# Editing an antibody Fv against flagellar protein FlbD

The target was the bacterial flagellar protein FlbD: MIRLTRLNGSEFVLNAELIREVEATPDTILTLVSGERLLVRDGVDDVVAAVLEYRRTVYQGMPNQGGNDA

The starting Fv, with its heavy (HC) and light (LC) chains each numbered sequentially, was: VH: QVQLVESGGGVVQPGRSLRLSCAASGFTFSISDMHWVRQAPGKGLEWVAVIMWVRGTKYYTDSVKGRFTISRDNSKNTLYLQMNTLRAEDTAVYYCARDLEDPEDPSLDFMGVWGKGTTVTVSS VL: DIQMTQSPSSLSASVGDRVTITCRASQSVYSLLNWYQQKPGKAPKLLIYAASSLQSGVPSRFSGSGSGTDFTLTISSLQPEDFATYYCQQDYEYPKTFGGGTKVEIK

Backbone model:
Amino acid sequence: MIRLTRLNGSEFVLNAELIREVEATPDTILTLVSGERLLVRDGVDDVVAAVLEYRRTVYQGMPNQGGNDA
Amino acid sequence: QVQLVESGGGVVQPGRSLRLSCAASGFTFSISDMHWVRQAPGKGLEWVAVIMWVRGTKYYTDSVKGRFTISRDNSKNTLYLQMNTLRAEDTAVYYCARDLEDPEDPSLDFMGVWGKGTTVTVSS
Amino acid sequence: DIQMTQSPSSLSASVGDRVTITCRASQSVYSLLNWYQQKPGKAPKLLIYAASSLQSGVPSRFSGSGSGTDFTLTISSLQPEDFATYYCQQDYEYPKTFGGGTKVEIK
Repeated sequence: MIRLTRLNGSEFVLNAELIREVEATPDTILTLVSGERLLVRDGVDDVVAAVLEYRRTVYQGMPNQGGNDA
Repeated sequence: QVQLVESGGGVVQPGRSLRLSCAASGFTFSISDMHWVRQAPGKGLEWVAVIMWVRGTKYYTDSVKGRFTISRDNSKNTLYLQMNTLRAEDTAVYYCARDLEDPEDPSLDFMGVWGKGTTVTVSS
Repeated sequence: DIQMTQSPSSLSASVGDRVTITCRASQSVYSLLNWYQQKPGKAPKLLIYAASSLQSGVPSRFSGSGSGTDFTLTISSLQPEDFATYYCQQDYEYPKTFGGGTKVEIK
């Protein structure tokens, strides 16, 4: 789950795995795997950073075979 | 079955304090954004404050900043409004309201559930 | 703060009339505008959110339109239970300001 801000300034959580595309026009639009399009106040770079942090957290919960042991 | 019940209103002198409560039932309070909205006698609606659940973010209308504090106790399913340094212009019916999401578009929300209100009168 | 100017402040109408209420924002609020109905001694009831989305349980004779700064609530055929005060509210930025209200009275 990642935390996002609706266009109206209220906050919500979204399953990051549902995001297919992120673009600015000029507001940030998330295109979901379902085809739904959500407008958010978060900048494109902030959404990308949130998704990367989500994936890093998920990856750290998995066993490592190399020099990144838990 | 979703219900909001405000309490704590009354008649007080200027400069005094009151704490309003809003008891919630029939929904998951801890993941709901909650608002206070007031209406002075014979006047229109005025949005007062919000508390959000995701980050605990709060906003206030300018006329109450520094005097009012919105808060919540999720263990008691209760929303609060602490009103300090009350003024005559704070005289109103105070409503609590709960945000709902559009069932098909989570990017849209709205104040879909309202309490019946509690009356605050500030007078000498 | 975004100022909301609502017009008219009151109107008289007969059952069956088409009623139009307008709301103007001091700056663009996109489509983030809500409409409420309030009867004397009662809490407000949400009718429309996001300019044109009808809340569950609201009769289809109510409709909303507009975007940017100019918005309209329309009642296509006024019913006895529709005599009330109507408020618009911008939902774009805090504080979420309301219009001054429009009182719809029986003629």

Every structure and binding effect described here was predicted, and none was measured.

## HC V54D/R55K/P106M

We began with HC V54D/R55K/P106M, which the calculation strongly disfavored relative to the parent, meaning the best design so far. In the parent, HC V54 lay against target R3, E11, F12 and V13, HC R55 formed a salt bridge with target E11, and HC P106 rested on target L38. An aspartate beside target E11 may have been repelled, but the mutant had no reliable pose to confirm that.

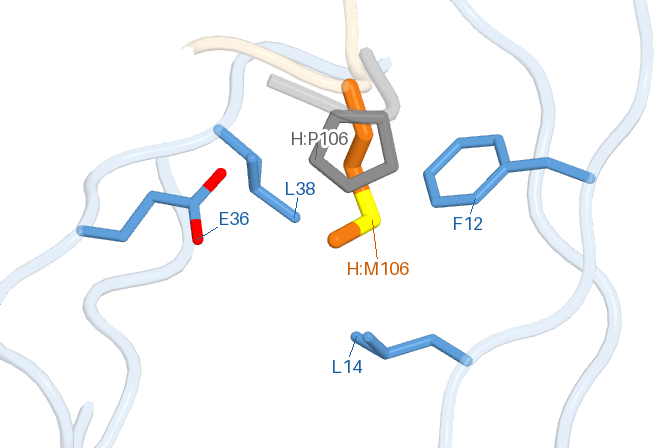
HC P106M is shown near target F12, L14, E36 and L38, with the old side chain gray, the new one orange and target residues blue. Each close-up shows one of several predicted models, with close polar atoms joined by dashes; the text counts only contacts that most of the models share.

## HC R55K/D105Q

HC R55K/D105Q was also heavily disfavored. The lysine traded the salt bridge with target E11 for one with target D42, while HC Q105 gave up a faint contact with target L38. Elsewhere, HC P106 and S107 came away from that leucine, and HC E101 lost its salt bridge with target R6. The new contacts apparently could not repay these losses.

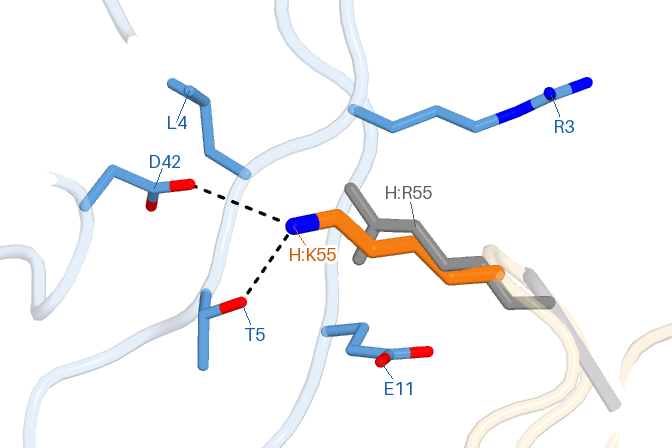
HC R55K is shown with target R3, T5, E11 and D42.

## HC G56L/D109G and LC D91P

The calculation strongly disfavored HC G56L/D109G with LC D91P and gave no dependable pose. HC G56 had made no steady contact, but HC D109 and LC D91 had both hydrogen-bonded to target N8. Neither glycine nor proline offered a polar side chain in exchange, a plausible cost.

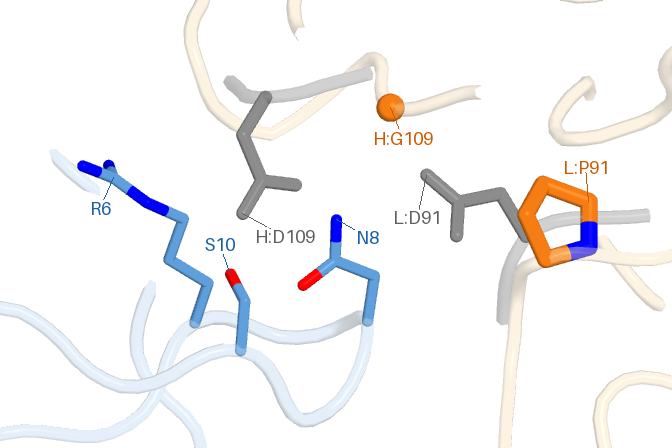
HC D109G and LC D91P appear beside target R6, N8 and S10.

## HC L108V/D109L and LC L32I

Next came HC L108V/D109L with LC L32I, disfavored by a wide margin. HC L108 had only grazed target R6, and LC L32 had sat against target L7 and N8. Leucine at HC 109 could not reproduce the aspartate's hydrogen bonds to target N8 and S10, although the uncertain pose left the cause open.

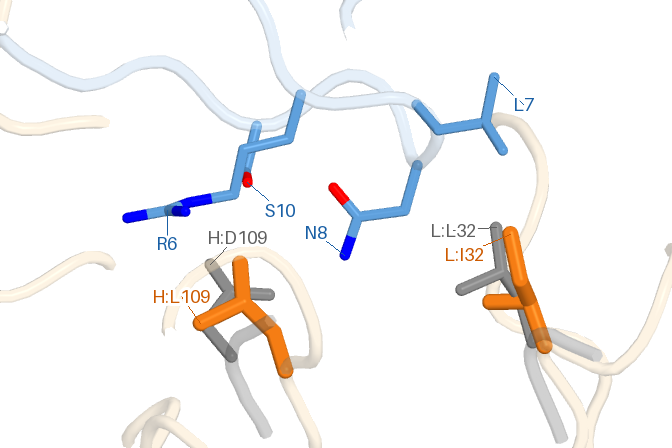
HC D109L and LC L32I are drawn with target R6, L7, N8 and S10.

## HC D105N/D109N and LC Y30R

HC D105N/D109N with LC Y30R was favored by the calculation and became the parent. HC N109 surrendered the salt bridge with target R6, yet still packed against it and hydrogen-bonded to target N8 and S10, suggesting that the charge was dispensable. LC R30 exchanged packing on target L7 for a salt bridge with target D27, and HC N105 brushed target E36, R37 and L38.

Meanwhile, HC P106 gained contact with target F12, and HC E104 came near the similarly charged target E36. No single edit could be credited with the gain.

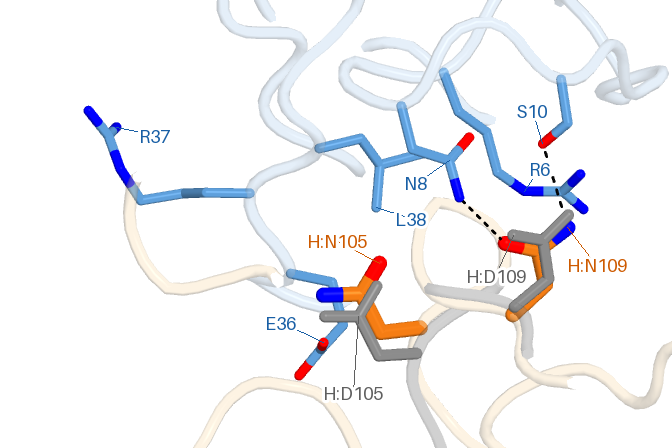
HC D105N/D109N is shown with target R6, N8, S10, E36, R37 and L38.

## HC E101M and LC D91N

Against this new parent, HC E101M with LC D91N was disfavored. Methionine removed the salt bridge with target R6. LC N91 still hydrogen-bonded to target N8, but LC L32 lost its packing against target L7 and N8. Either loss could have contributed.

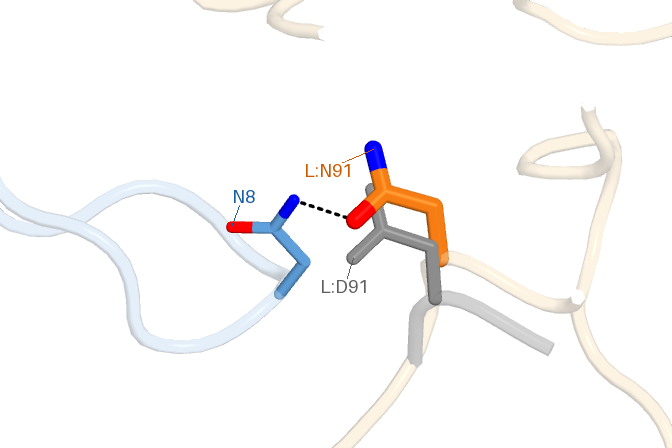
LC D91N appears next to target N8.

## HC N105G and LC D91W/Y94F

The mutant carrying HC N105G and LC D91W/Y94F was strongly disfavored. Tryptophan touched target N8 without the aspartate's hydrogen bond, whereas LC F94 preserved the contact with target G9. HC G105 had no stable contact, and HC P106 and S107 lost packing on target F12 and L38, respectively, perhaps because glycine loosened the loop.

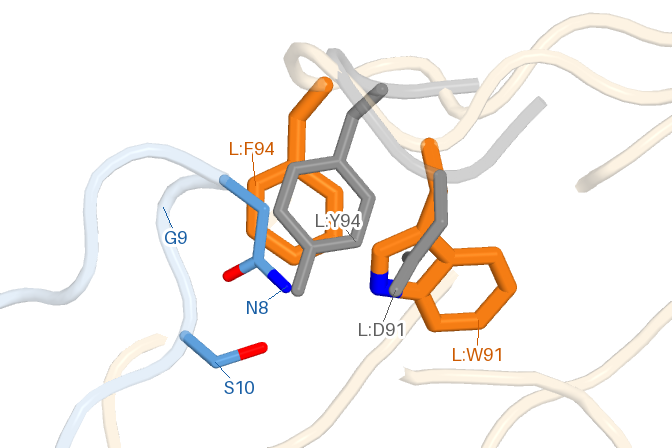
LC D91W/Y94F is drawn with target N8, G9 and S10.

## HC V54G/N105R and LC Y94F

Combining HC V54G/N105R with LC Y94F was sharply disfavored as well, and the Fv could not be placed reliably. Glycine removed the valine side chain that had nestled among target R3, E11, F12 and V13. That probably cost packing, though the other edits could not be excluded.

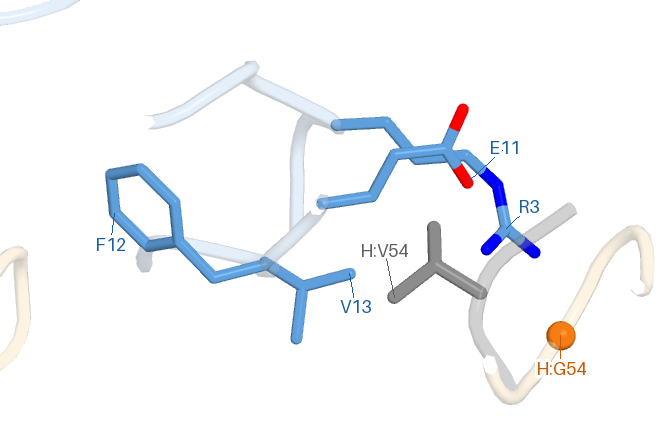
HC V54G is shown among target R3, E11, F12 and V13.

## HC T57N/S107G and LC Y92I

The calculation heavily disfavored HC T57N/S107G with LC Y92I. In the parent, HC T57 hydrogen-bonded to target E11, HC S107 lay against target L38, and the LC Y92 backbone hydrogen-bonded to target R41. Without a trustworthy mutant pose, the contacts could not explain the result.

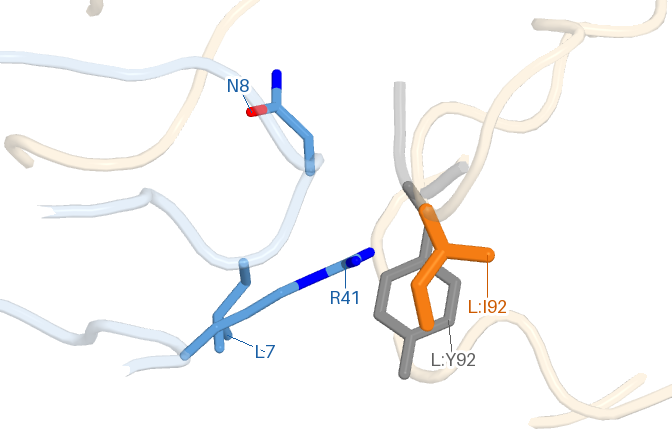
LC Y92I appears with target L7, N8 and R41.

## HC N105D/S107P/L108I

HC N105D/S107P/L108I, all within CDR-H3, was strongly disfavored. HC P107 made a backbone hydrogen bond to target R6, but HC D105 and I108 had no lasting contact, and HC P106 lost its packing on target F12 and L38. Consecutive prolines may have held the loop in a shape that fitted this hydrophobic patch poorly.

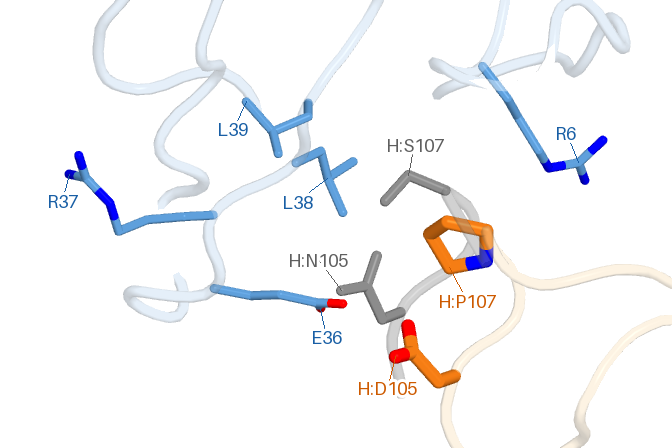
HC N105D/S107P is shown near target R6, E36, R37, L38 and L39.

## HC W53N and LC Y92M/Y94L

HC W53N with LC Y92M/Y94L was disfavored by a large margin. HC 53 no longer reached target V13, LC 92 lost its backbone hydrogen bond to target R41, and LC 94 left target G9. The pose shifted, and HC V54 parted from target F12 and V13. Together, the aromatic side chains may have helped seat the Fv.

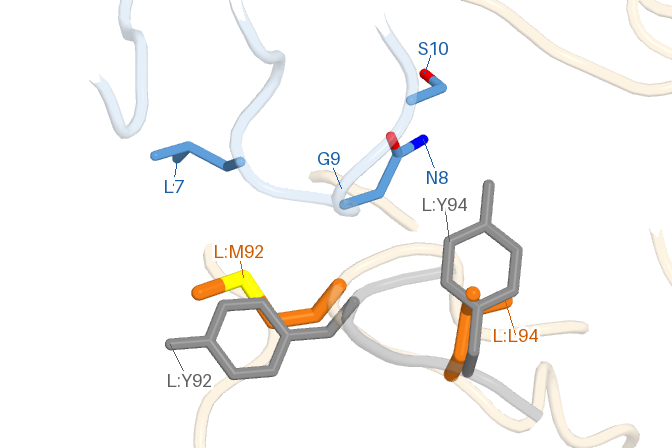
LC Y92M/Y94L is drawn beside target L7, N8, G9 and S10.

## HC V54A/N109R and LC L32F

The calculation also strongly disfavored HC V54A/N109R with LC L32F, leaving the binding arrangement unresolved. Alanine offered less packing surface than valine, while arginine and phenylalanine enlarged residues that had contacted target N8. A gap in one place and crowding in another seemed possible.

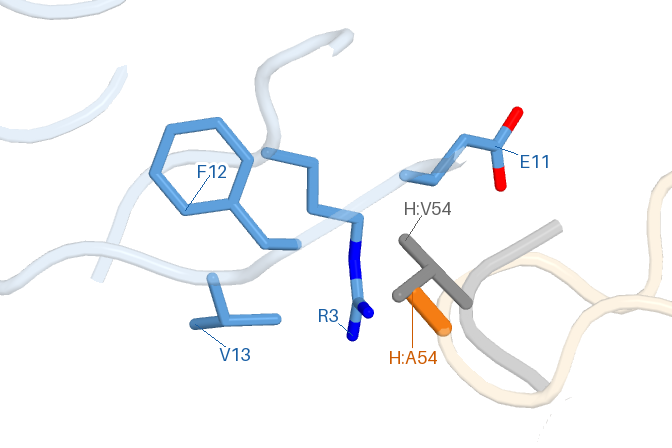
HC V54A appears with target R3, E11, F12 and V13.

## LC L32H/D91R/Y94G

LC L32H/D91R/Y94G was heavily disfavored and yielded no credible pose. The original residues had covered target L7, N8 and G9. Making the leucine polar, reversing the aspartate's charge and removing the tyrosine ring presumably disrupted that fit.

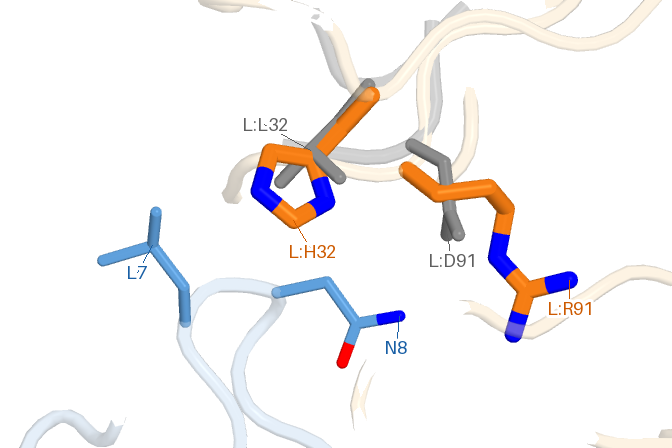
LC L32H/D91R is overlaid on the parent's pose beside target L7 and N8.

## HC M52Q/E104R

The calculation favored HC M52Q/E104R, and both edits were carried forward. HC R104 turned a like-charge encounter with target E36 into a salt bridge. HC Q52 replaced packing against target S10 and E11 with a hydrogen bond to the backbone of target G9.

HC S107 also gained contact with target F12, although HC T57 and the HC R55 backbone lost hydrogen bonds to target E11. Charge complementarity offered an appealing explanation, but neither edit was tested alone.

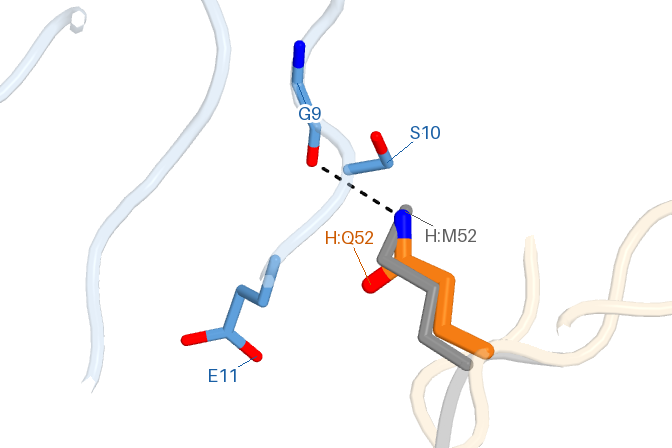
HC M52Q is shown with target G9, S10 and E11.

## HC R104Y/N105D

Relative to that parent, HC R104Y/N105D was disfavored. Tyrosine only skimmed target E36, giving up the salt bridge. HC D105 still touched target L38 but lacked the hydrogen bond that HC N105 by then made to the backbone of target R37. A likely reason was that the asparagine side chain could donate a hydrogen bond and the aspartate could not.

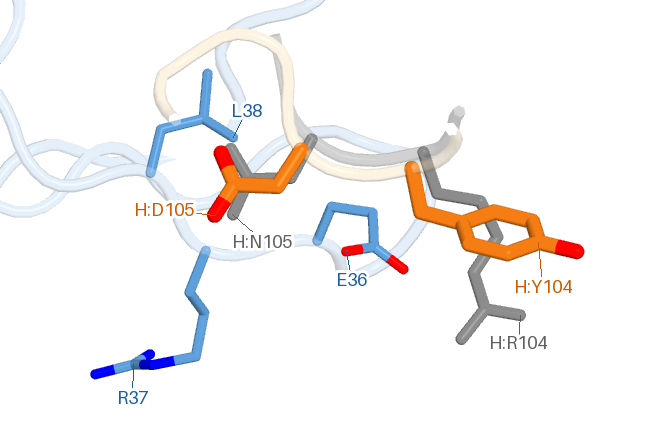
HC R104Y/N105D appears beside target E36, R37 and L38.

## HC V54K/S107W and LC D91Q

HC V54K/S107W with LC D91Q was strongly disfavored, with no convincing pose. HC S107 had fitted against target F12 and L38 while hydrogen-bonding to the backbone of target L39, so tryptophan may have been too large. Lysine near target R3, or a longer side chain facing target N8, could also have hurt.

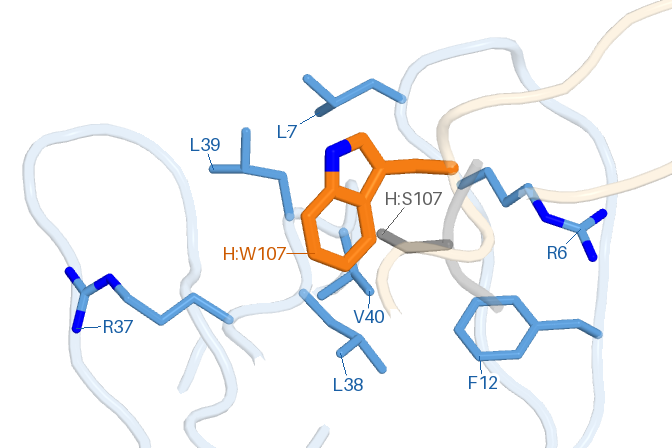
HC S107W is overlaid on the parent's pose near target R6, F12, L38 and L39.

## HC M52Q/E104R/D105N/D109N and LC Y30R

The best design overall carried HC M52Q/E104R/D105N/D109N and LC Y30R. The calculation strongly favored it over the start and modelled its interface with confidence.

Its sequence was: VH: QVQLVESGGGVVQPGRSLRLSCAASGFTFSISDMHWVRQAPGKGLEWVAVIQWVRGTKYYTDSVKGRFTISRDNSKNTLYLQMNTLRAEDTAVYYCARDLEDPRNPSLNFMGVWGKGTTVTVSS VL: DIQMTQSPSSLSASVGDRVTITCRASQSVRSLLNWYQQKPGKAPKLLIYAASSLQSGVPSRFSGSGSGTDFTLTISSLQPEDFATYYCQQDYEYPKTFGGGTKVEIK

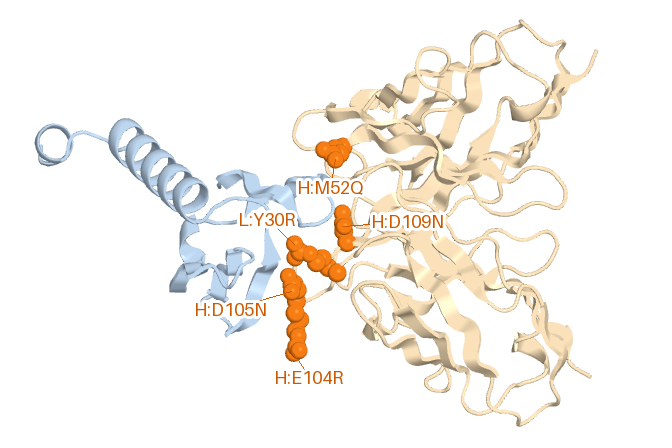
The whole final complex is shown with the target pale blue, the binder pale orange and side chains changed from the start as orange spheres.

## What the predictions favored against FlbD

The predictions favored compact hydrogen-bonding side chains around target N8: asparagine at HC 109 and aspartate at LC 91, supported by LC K96. Amides at HC 52 and 105 reached the target backbone at G9 and R37. Charges were paired, with arginines at HC 55, HC 104 and LC 30 facing target E11, E36 and D27, respectively, and HC E101 facing target R6.

Packing came from HC V54, from HC P106 and the small S107 over target F12 and L38, and from LC L32 against target L7. Aromatic HC W53 and LC Y94 covered target V13 and G9.

Because every mutant combined edits, the warnings remained inferences. The predictions argued against shrinking or charging HC V54, placing acids at HC 104 or 105, stripping the aromatic residues, disturbing the CDR-H3 fit over target L38, or replacing the polar partners of target N8 with bulky or nonpolar side chains.